Mutating a nanobody against a gamma-glutamylcyclotransferase AIG2-like domain

The starting design is a nanobody of 118 residues, and it has no confidently modelled position on its target, a gamma-glutamylcyclotransferase AIG2-like domain-containing protein from Chloroflexota. Every complex described here is a computed model, and every binding outcome is a prediction, not a measurement.

Target sequence: MADQLPVFIYGTLLRGEPYHDRLAAVAAEIQDAVMPGAVLHNLGPFPMLRPGTGRVVGELVWLHSEVDEMALAELDTIEGVRRALYHRERRPVLLTGCGPLLEAWVYVGSEAIAEQYPVIPNGDWRQR

Starting nanobody: QVQLQESGGGLVQAGGSLRLSCAASGTIANFDMVGWYRQAPGKERELVAGIFSNGKLAYADSVKSRFTISRDNAKNTVYLQMNSLKPEDTAVYYCAALKKTEPPIFYWGQGTQVTVSS

Predicted complex (target, then binder):
């Protein structure tokens, strides 16, 4: 069971973004991270991550162990409307700078939707 | 609130055609995308075809060249023409409309069953 994997976030849940408070109550630790082999599309109010030849700047979030299954289920529920937009998969992520590759959960956007919108060239939602 | 109502589903033999319609109670042109999703038993809902506000169309790879999405703004209706149907197209088909707010809002129809027999 992969209930101990961190979640890689890259959009409106990031620290300093409007929806971060939804995550803050269940996050045990947040660290800067970069997902290689990915690109970020700008849909306007929110981004979509897709596999690609770039890098996406984001954060890894470790959920409190006593609530991690429930918190991940709540994230899936929030993204349940967004499941028509996203699906959750495991992908390698680098902790900032020189960290090892870690497996993390990530919400990957629909290819058909994402390709209609421009790529964020630097892969960084907060620098868009 | 927008309500979406699908029609046109049913049972059809492989190789056949069906045309789905989705009537909307609100103005479809106000949405960032209108389109069709499908869900087979035990599978996640997937995008089949969409019309974006900029006029661009999107299709899932599995249905390209066989399905055609269109809209009639005067009738507030979205259509999905499904040709050369295969048993793997069997699913409940949902009309959907997306507003790209934060968080995004999807409006869903009730679904219409499409069953393709071999």
């Amino acid at each position: 069971m992969a209930d101990q994997l961190p979640v890689f976030i890259y959009g409106t849940l990031l620290r300093g973004e409007p929806y971060h408070d939804r995550l803050a109550a269940v996050a045990a630790e947040i660290q800067d991270a970069v997902m290689p082999g990915a690109v970020l599309h700008n849909l306007g109010p929110f981004p979509m991550l897709r596999p690609g030849t770039g890098r996406v700047v984001g954060e890894l979030v470790w959920l409190h162990s006593e609530v991690d299954e429930m918190a991940l289920a709540e994230l899936d529920t929030i993204e349940g409307v967004r499941r028509a937009l996203y699906h959750r998969e495991r992908r390698p992520v680098l902790l900032t700078g020189c960290g090892p590759l870690l497996e993390a959960w990530v919400y990957v956007g629909s290819e058909a939707i994402a390709e209609q919108y421009p790529v964020i060239p630097n892969g960084d939602w907060r620098q868009r | 609130q927008v309500q979406l109502q699908e029609s046109g589903g049913g049972l059809v033999q492989a190789g056949g055609s069906l045309r789905l319609s989705c009537a909307a109670s609100g103005t479809i042109a106000n949405f960032d995308m209108v389109g069709w999703y499908r869900q087979a038993p035990g599978k996640e809902r997937e995008l089949v075809a969409g019309i974006f506000s900029n006029g661009k169309l999107a299709y899932a790879d599995s249905v390209k060249s066989r399905f055609t999405i269109s809209r009639d703004n005067a009738k507030n209706t979205v259509y999905l023409q499904m040709n050369s149907l295969k048993p793997e197209d069997t699913a409940v088909y949902y009309c959907a409309a997306l507003k790209k707010t934060e968080p995004p809002i999807f409006y869903w129809g009730q679904g219409t069953q499409v069953t393709v027999s071999s």

Residues are numbered sequentially along each chain, not by an antibody scheme. Each trial makes one mutation in the reference, meaning the best design so far, and is compared with it.

Trial 1 makes Thr101Ile in the binder's CDR3 loop. Without a reliable pose, no contacts can be assigned to the threonine. The predicted verdict is neutral. The isoleucine variant is just as hard to place, so we learn little about this position and keep the starting design.

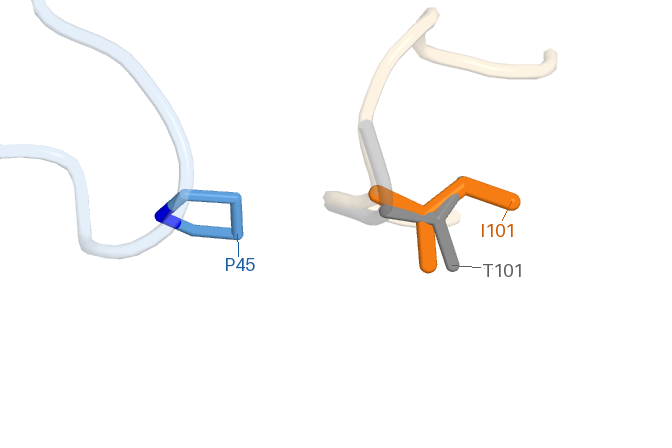
Thr101Ile near target Pro45, with the old side chain gray, the new one orange and target residues blue, as in every close-up. In every panel, a dashed line is a polar contact in that particular model; the text counts only contacts that most of the models share.

Trial 2 makes Leu57Ala in CDR2, where the leucine likewise has no known partners. For this mutation, the model expects binding to rise. The nanobody now takes a definite position, with Ala57 just grazing the target's Gln116. So faint a contact does not explain the gain, though the bulkier leucine may have hindered the approach. Leu57Ala is carried forward in the new reference.

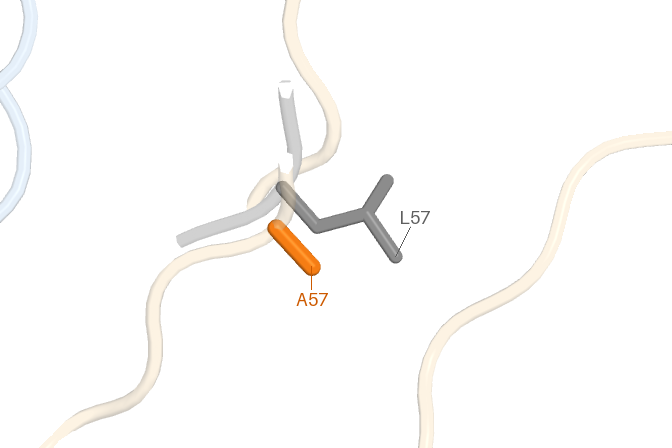
Leu57Ala, with no target residue close enough to be drawn.

Trial 3 makes Glu102Ala in CDR3. The glutamate packs against the target's Thr12 and Tyr19, hydrogen-bonds to Thr12 and forms a salt bridge with Arg82, while its backbone bonds to Tyr19. Compared with the reference, the mutation is predicted to reduce affinity. Ala102 keeps only the backbone bond, and a new contact between binder Phe52 and target Tyr117 evidently does not compensate. Alanine removes charge and bulk together, so this trial alone cannot say which matters. The reference stands.

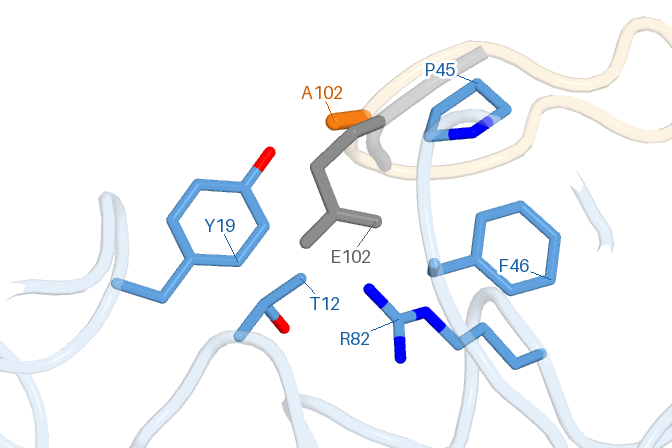
Glu102Ala with target Thr12, Tyr19, Pro45, Phe46 and Arg82.

Trial 4 makes Phe52Tyr in CDR2, where the phenylalanine rests on the target's Ile113 and Gln116. By the model's reckoning, the variant is a far weaker binder than the reference, and it is dropped. It can no longer be placed with confidence, so there are no new contacts to read. Tyrosine adds only a hydroxyl, which suggests little tolerance for extra length or polarity at the ring's tip.

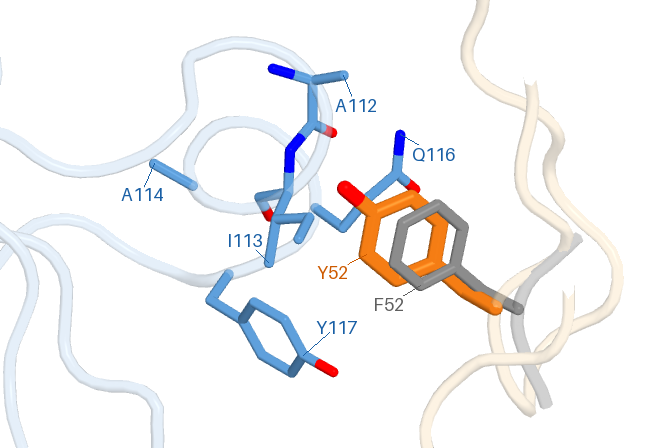
Phe52Tyr laid onto the earlier design's pose, with target Ala112, Ile113, Gln116 and Tyr117.

Trial 5 makes Lys100Ile in CDR3. The lysine lies against the target's Leu43, Phe46 and Tyr117 and hydrogen-bonds to the backbone of Leu43. Of the two designs, the better predicted binder is the variant, by a wide margin. Ile100 gives up the hydrogen bond, keeps all three packing partners and adds Pro45. These residues form a largely hydrophobic patch, and isoleucine probably covers it without the cost of pulling a charged group out of water. Lys100Ile joins Leu57Ala in the reference.

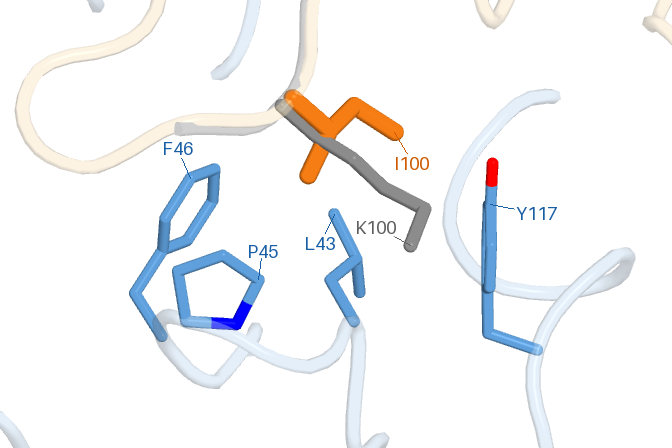
Lys100Ile with target Leu43, Pro45, Phe46 and Tyr117.

Trial 6 makes Phe52Tyr in this updated reference, where the phenylalanine still rests on the target's Ile113 and Gln116. Introduce the tyrosine and what you get is a steep decline in predicted binding. This time there is a pose to inspect: Tyr52 hydrogen-bonds to the backbone of target Ala112 and packs on Gln116, but leaves Ile113. Satisfying the hydroxyl seems to cost a more valuable hydrophobic contact. Phe52 stays.

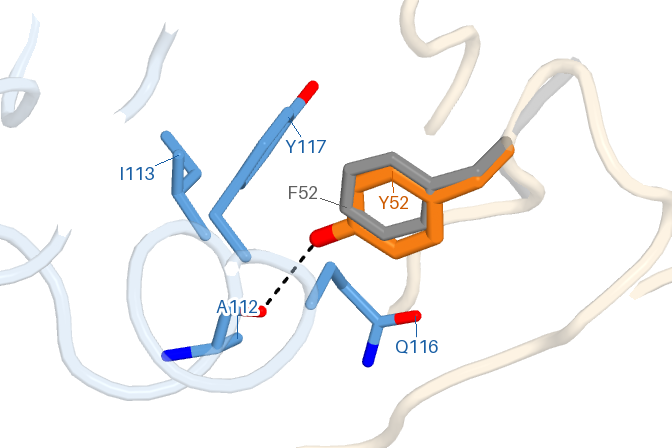
Phe52Tyr with target Ala112, Ile113, Gln116 and Tyr117.

Trial 7 makes Ile100Arg, replacing the side chain that covers the target's Leu43, Pro45, Phe46 and Tyr117. The computed verdict is a large loss. Arg100 touches the same residues and adds hydrogen bonds to Tyr117 and the Leu43 backbone. Elsewhere, binder Pro103 settles onto target Tyr19 and binder Asp61 moves away from the like-charged target Glu111, but the Glu102 salt bridge breaks. Lysine and arginine both make hydrogen bonds here and both trail isoleucine, so the likely problem is a positive charge on a nonpolar patch. Ile100 is kept.

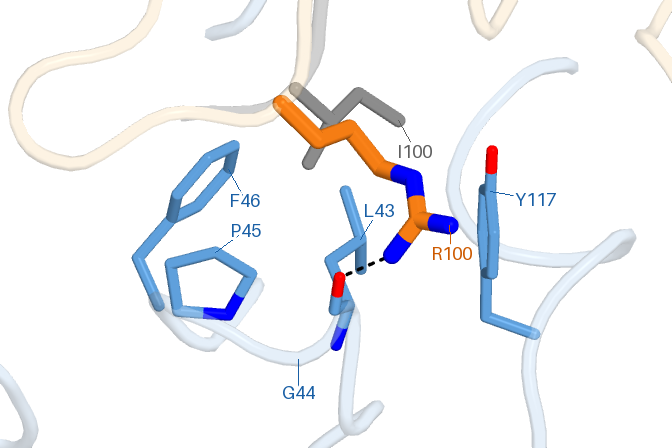
Ile100Arg with target Leu43, Gly44, Pro45, Phe46 and Tyr117.

Trial 8 makes Phe106Ser in CDR3, where the ring packs on Ala84 and Leu85 in a target helix. For this mutation, the model expects binding to fall sharply. Ser106 makes no lasting contact with the target. The damage also spreads along the loop: Ile100 loses target Tyr117, and Glu102 loses its salt bridge and its backbone bond to target Tyr19. The ring probably both covers the helix and steadies CDR3, so it remains in the reference.

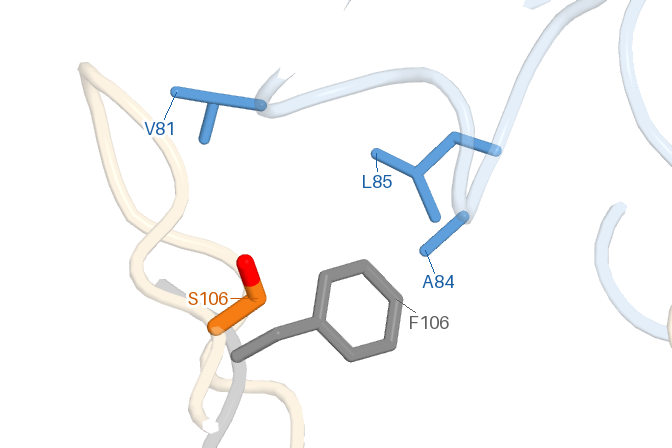
Phe106Ser with target Val81, Ala84 and Leu85.

Trial 9 makes Leu98Pro near the start of CDR3, where the leucine only brushes the target's Leu85. Compared with the reference, the mutation is predicted to reduce affinity greatly, and it is set aside. The variant has no dependable pose, which the loss of one light contact hardly explains. Proline restricts the backbone and lacks an amide hydrogen, so it may distort the base of the loop.

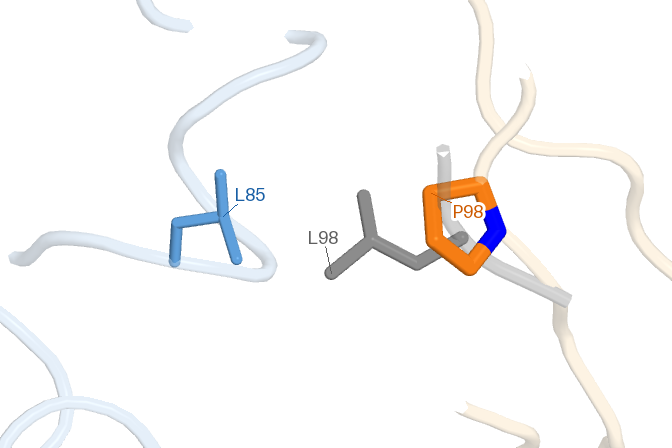
Leu98Pro laid onto the earlier design's pose, with target Leu85.

Trial 10 makes Phe52Asn, replacing the ring that lies on the target's Ile113 and Gln116. By the model's reckoning, this variant is a much weaker binder than the reference. Asn52 offers only a backbone hydrogen bond to Gln116. Its neighbors find new partners, with binder Leu47 reaching target Ala112 and binder Ala58 reaching target Glu115 and Gln116, but these apparently cannot replace a ring on Ile113. The reference is unchanged.

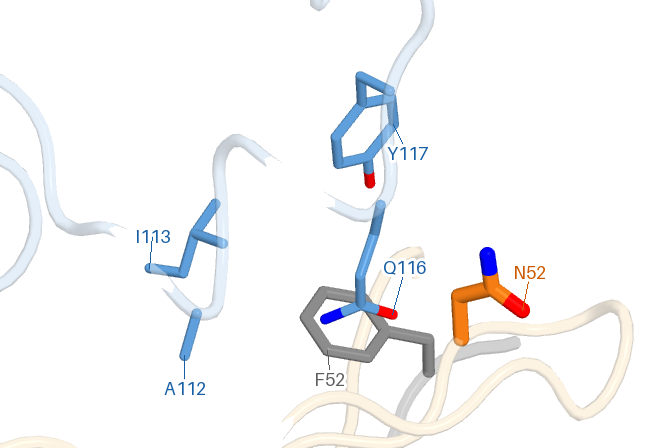
Phe52Asn with target Ala112, Ile113, Gln116 and Tyr117.

Trial 11 makes Phe52Val, putting a small nonpolar side chain in place of the same ring on target Ile113 and Gln116. Of the two designs, the reference is by far the better predicted binder. Val52 reaches Gln116 but not Ile113, and binder Leu47 loses Ile113 as well. Being hydrophobic is therefore not enough. Tyrosine, asparagine and valine all give up Ile113, which suggests that this site needs both the reach and the nonpolar edge of phenylalanine.

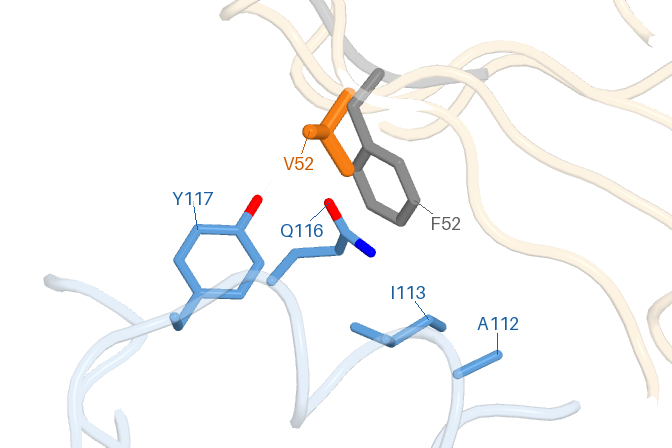
Phe52Val with target Ala112, Ile113, Gln116 and Tyr117.

Trial 12 makes Pro103Ile in CDR3, where the proline lightly touches the target's Tyr19 and Arg82. Introduce isoleucine and predicted binding declines. Ile103 does pack against Tyr19, but neighboring Glu102 trades its salt bridge and its backbone bond to Tyr19 for a backbone bond to Arg82. The proline's value probably lies in shaping the loop so that its neighbor sits well, and it is retained.

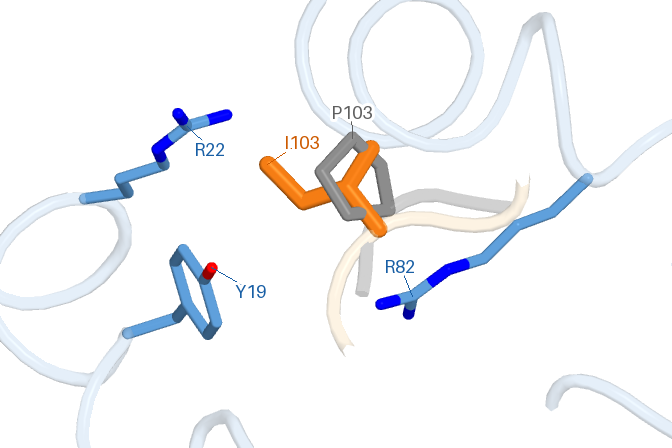
Pro103Ile with target Tyr19, Arg22 and Arg82.

Trial 13 makes Phe106Arg, at the ring that covers the target's Ala84 and Leu85. The predicted verdict is a large loss. Arg106 is long enough to reach target Val81, Ala84 and Leu85, but only skims them. Taken with the serine result, this suggests that the helix needs a broad nonpolar face against it, which length alone cannot supply. Phe106 stays.

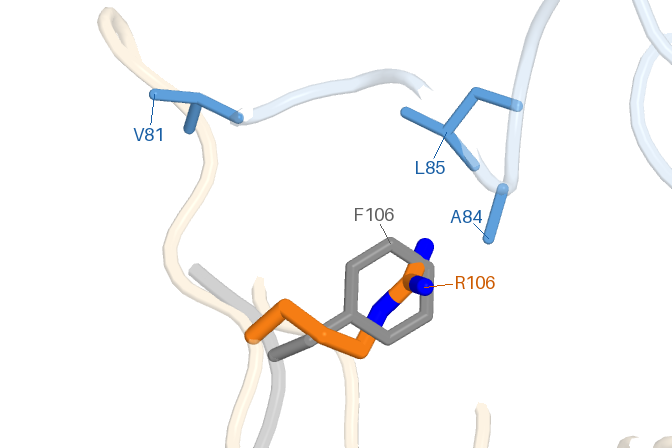
Phe106Arg with target Val81, Ala84 and Leu85.

Trial 14 makes Ala58Met in CDR2, where the alanine sits against the target's Ala112. For this mutation, the model expects binding to fall a long way. Met58 keeps Ala112 and adds target Gln116. Farther off, the shifts seen with Ile100Arg recur: Pro103 meets Tyr19, Asp61 leaves Glu111 and the Glu102 salt bridge breaks. The local contacts do not account for the loss, but the larger side chain may nudge the whole nanobody out of its best fit. Ala58 is kept.

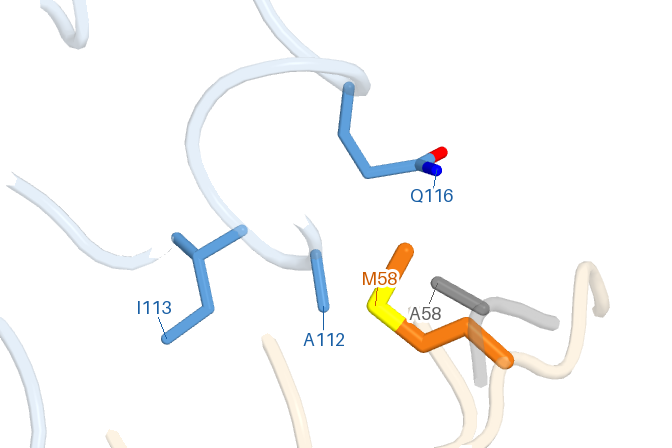
Ala58Met with target Ala112, Ile113 and Gln116.

Trial 15 makes Pro104Tyr in CDR3, where the proline nestles among the target's Phe46, Arg82 and Leu85. Compared with the reference, the mutation is predicted to weaken binding substantially. Tyr104 keeps Phe46 and Leu85 and swaps Arg82 for target Gly80, hydrogen-bonding to its backbone. Binder Glu44 gains packing on target Arg83, but Leu47 comes off Ile113 and Glu102 loses its salt bridge. A large ring replacing a compact, rigid residue probably displaces the loop and the binder around it. The reference stands.

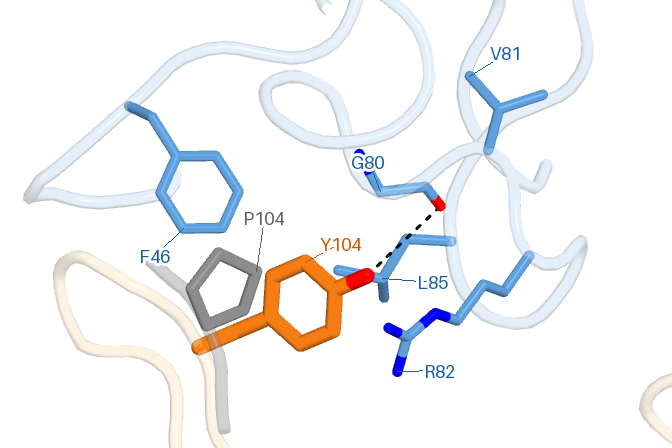
Pro104Tyr with target Phe46, Gly80, Val81, Arg82 and Leu85.

Trial 16 makes Leu98Asp, at the leucine that grazes the target's Leu85. By the model's reckoning, the variant is a far weaker binder than the reference, and it is discarded. As with proline, no reliable pose emerges. That two such different replacements fare alike suggests the leucine itself matters, perhaps as nonpolar support for CDR3, though its contacts with the target cannot show this.

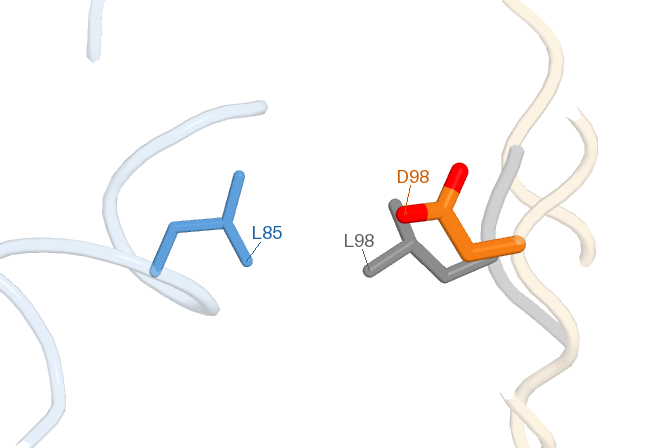
Leu98Asp laid onto the earlier design's pose, with target Leu85.

Trial 17 makes Asn30Ser in CDR1, where the asparagine has no persistent contact with the target. Neither design is predicted to be the better binder. Ser30 also stays clear of the target, as one might expect when one small polar residue replaces another outside the interface. The mutation is not carried forward.

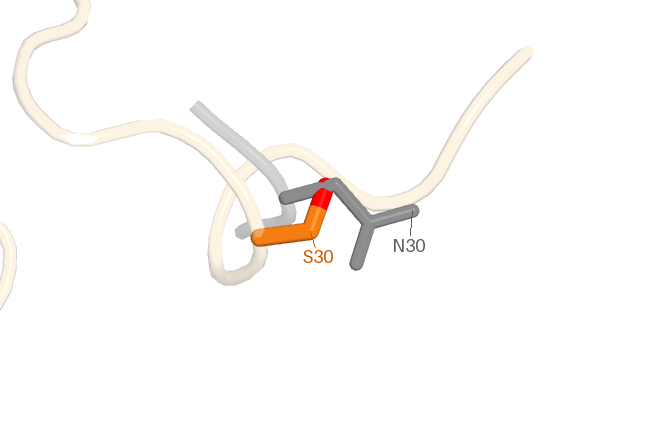
Asn30Ser, with no target residue near enough to be drawn.

Trial 18 makes Glu102Leu. In the reference, the glutamate hydrogen-bonds to the target's Thr12, holds Tyr19 through packing and a backbone bond, and pairs with Arg82. Introduce leucine and what you get is an improvement in predicted binding. The polar links go, and binder Pro104 loses its packing on Arg82, but Leu102 fits against target Thr12, Pro18, Tyr19 and Phe46. Since alanine falls short of glutamate and leucine surpasses it, filling this partly aromatic site appears to matter more than keeping the charge. The variant becomes the reference.

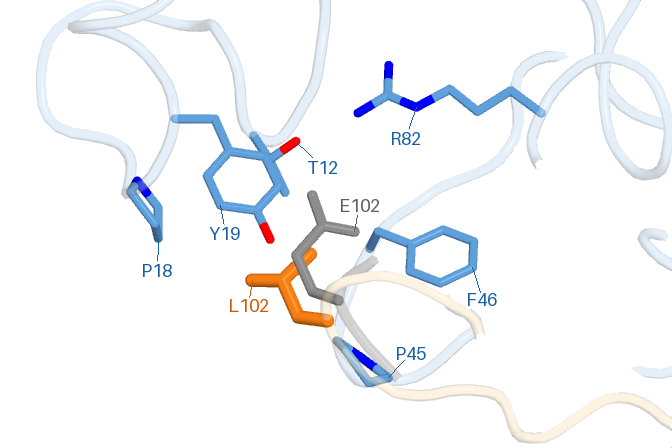
Glu102Leu with target Thr12, Pro18, Tyr19, Pro45, Phe46 and Arg82.

The best design overall carries Leu57Ala, Lys100Ile and Glu102Leu. It has a confidently modelled interface and is predicted to bind far better than the starting design.

Final nanobody: QVQLQESGGGLVQAGGSLRLSCAASGTIANFDMVGWYRQAPGKERELVAGIFSNGKAAYADSVKSRFTISRDNAKNTVYLQMNSLKPEDTAVYYCAALKITLPPIFYWGQGTQVTVSS

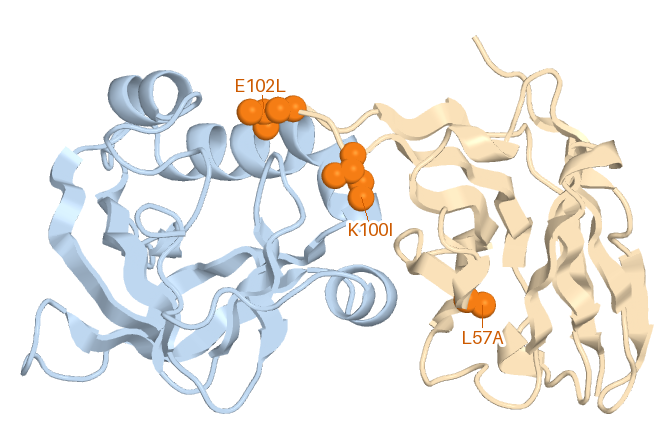
The whole final complex, with the target pale blue, the binder pale orange and the side chains that differ from the start as orange spheres.

On this target, the predictions favor well-fitted nonpolar side chains across three areas. The target's loops take medium-sized aliphatic residues from CDR3: Ile100 on Leu43, Pro45, Phe46 and Tyr117, and Leu102 on Thr12, Pro18, Tyr19 and Phe46. The helical surface of Val81, Ala84 and Leu85 takes the binder's broad Phe106, with compact Pro104 bridging across to Phe46. The helix bearing Ala112, Ile113 and Gln116 takes the binder's Phe52, flanked by small alanines at 57 and 58. Binder Leu98 and Pro103 are also favored, probably for shaping CDR3.

Other binder residues complete the modelled interface but are untested. Met33 and Leu47 lie on target Ile113, Tyr37 and Trp108 lie on Ala84, with Tyr37 also bonding to its backbone, and Glu44 forms a salt bridge with Arg83. Binder Asp61 remains close to the like-charged target Glu111.

The predictions argue against positive charge at binder positions 100 and 106, against shrinking 52, 102 or 106, against adding a hydroxyl to the ring at 52, against bulk at 57, 58 or 104, and against proline or aspartate at 98. Extra hydrogen bonds at 52, 100 and 104 come with weaker predicted binding, so the models favor covering the target's hydrophobic patches closely while preserving the shape of the loop that reaches them.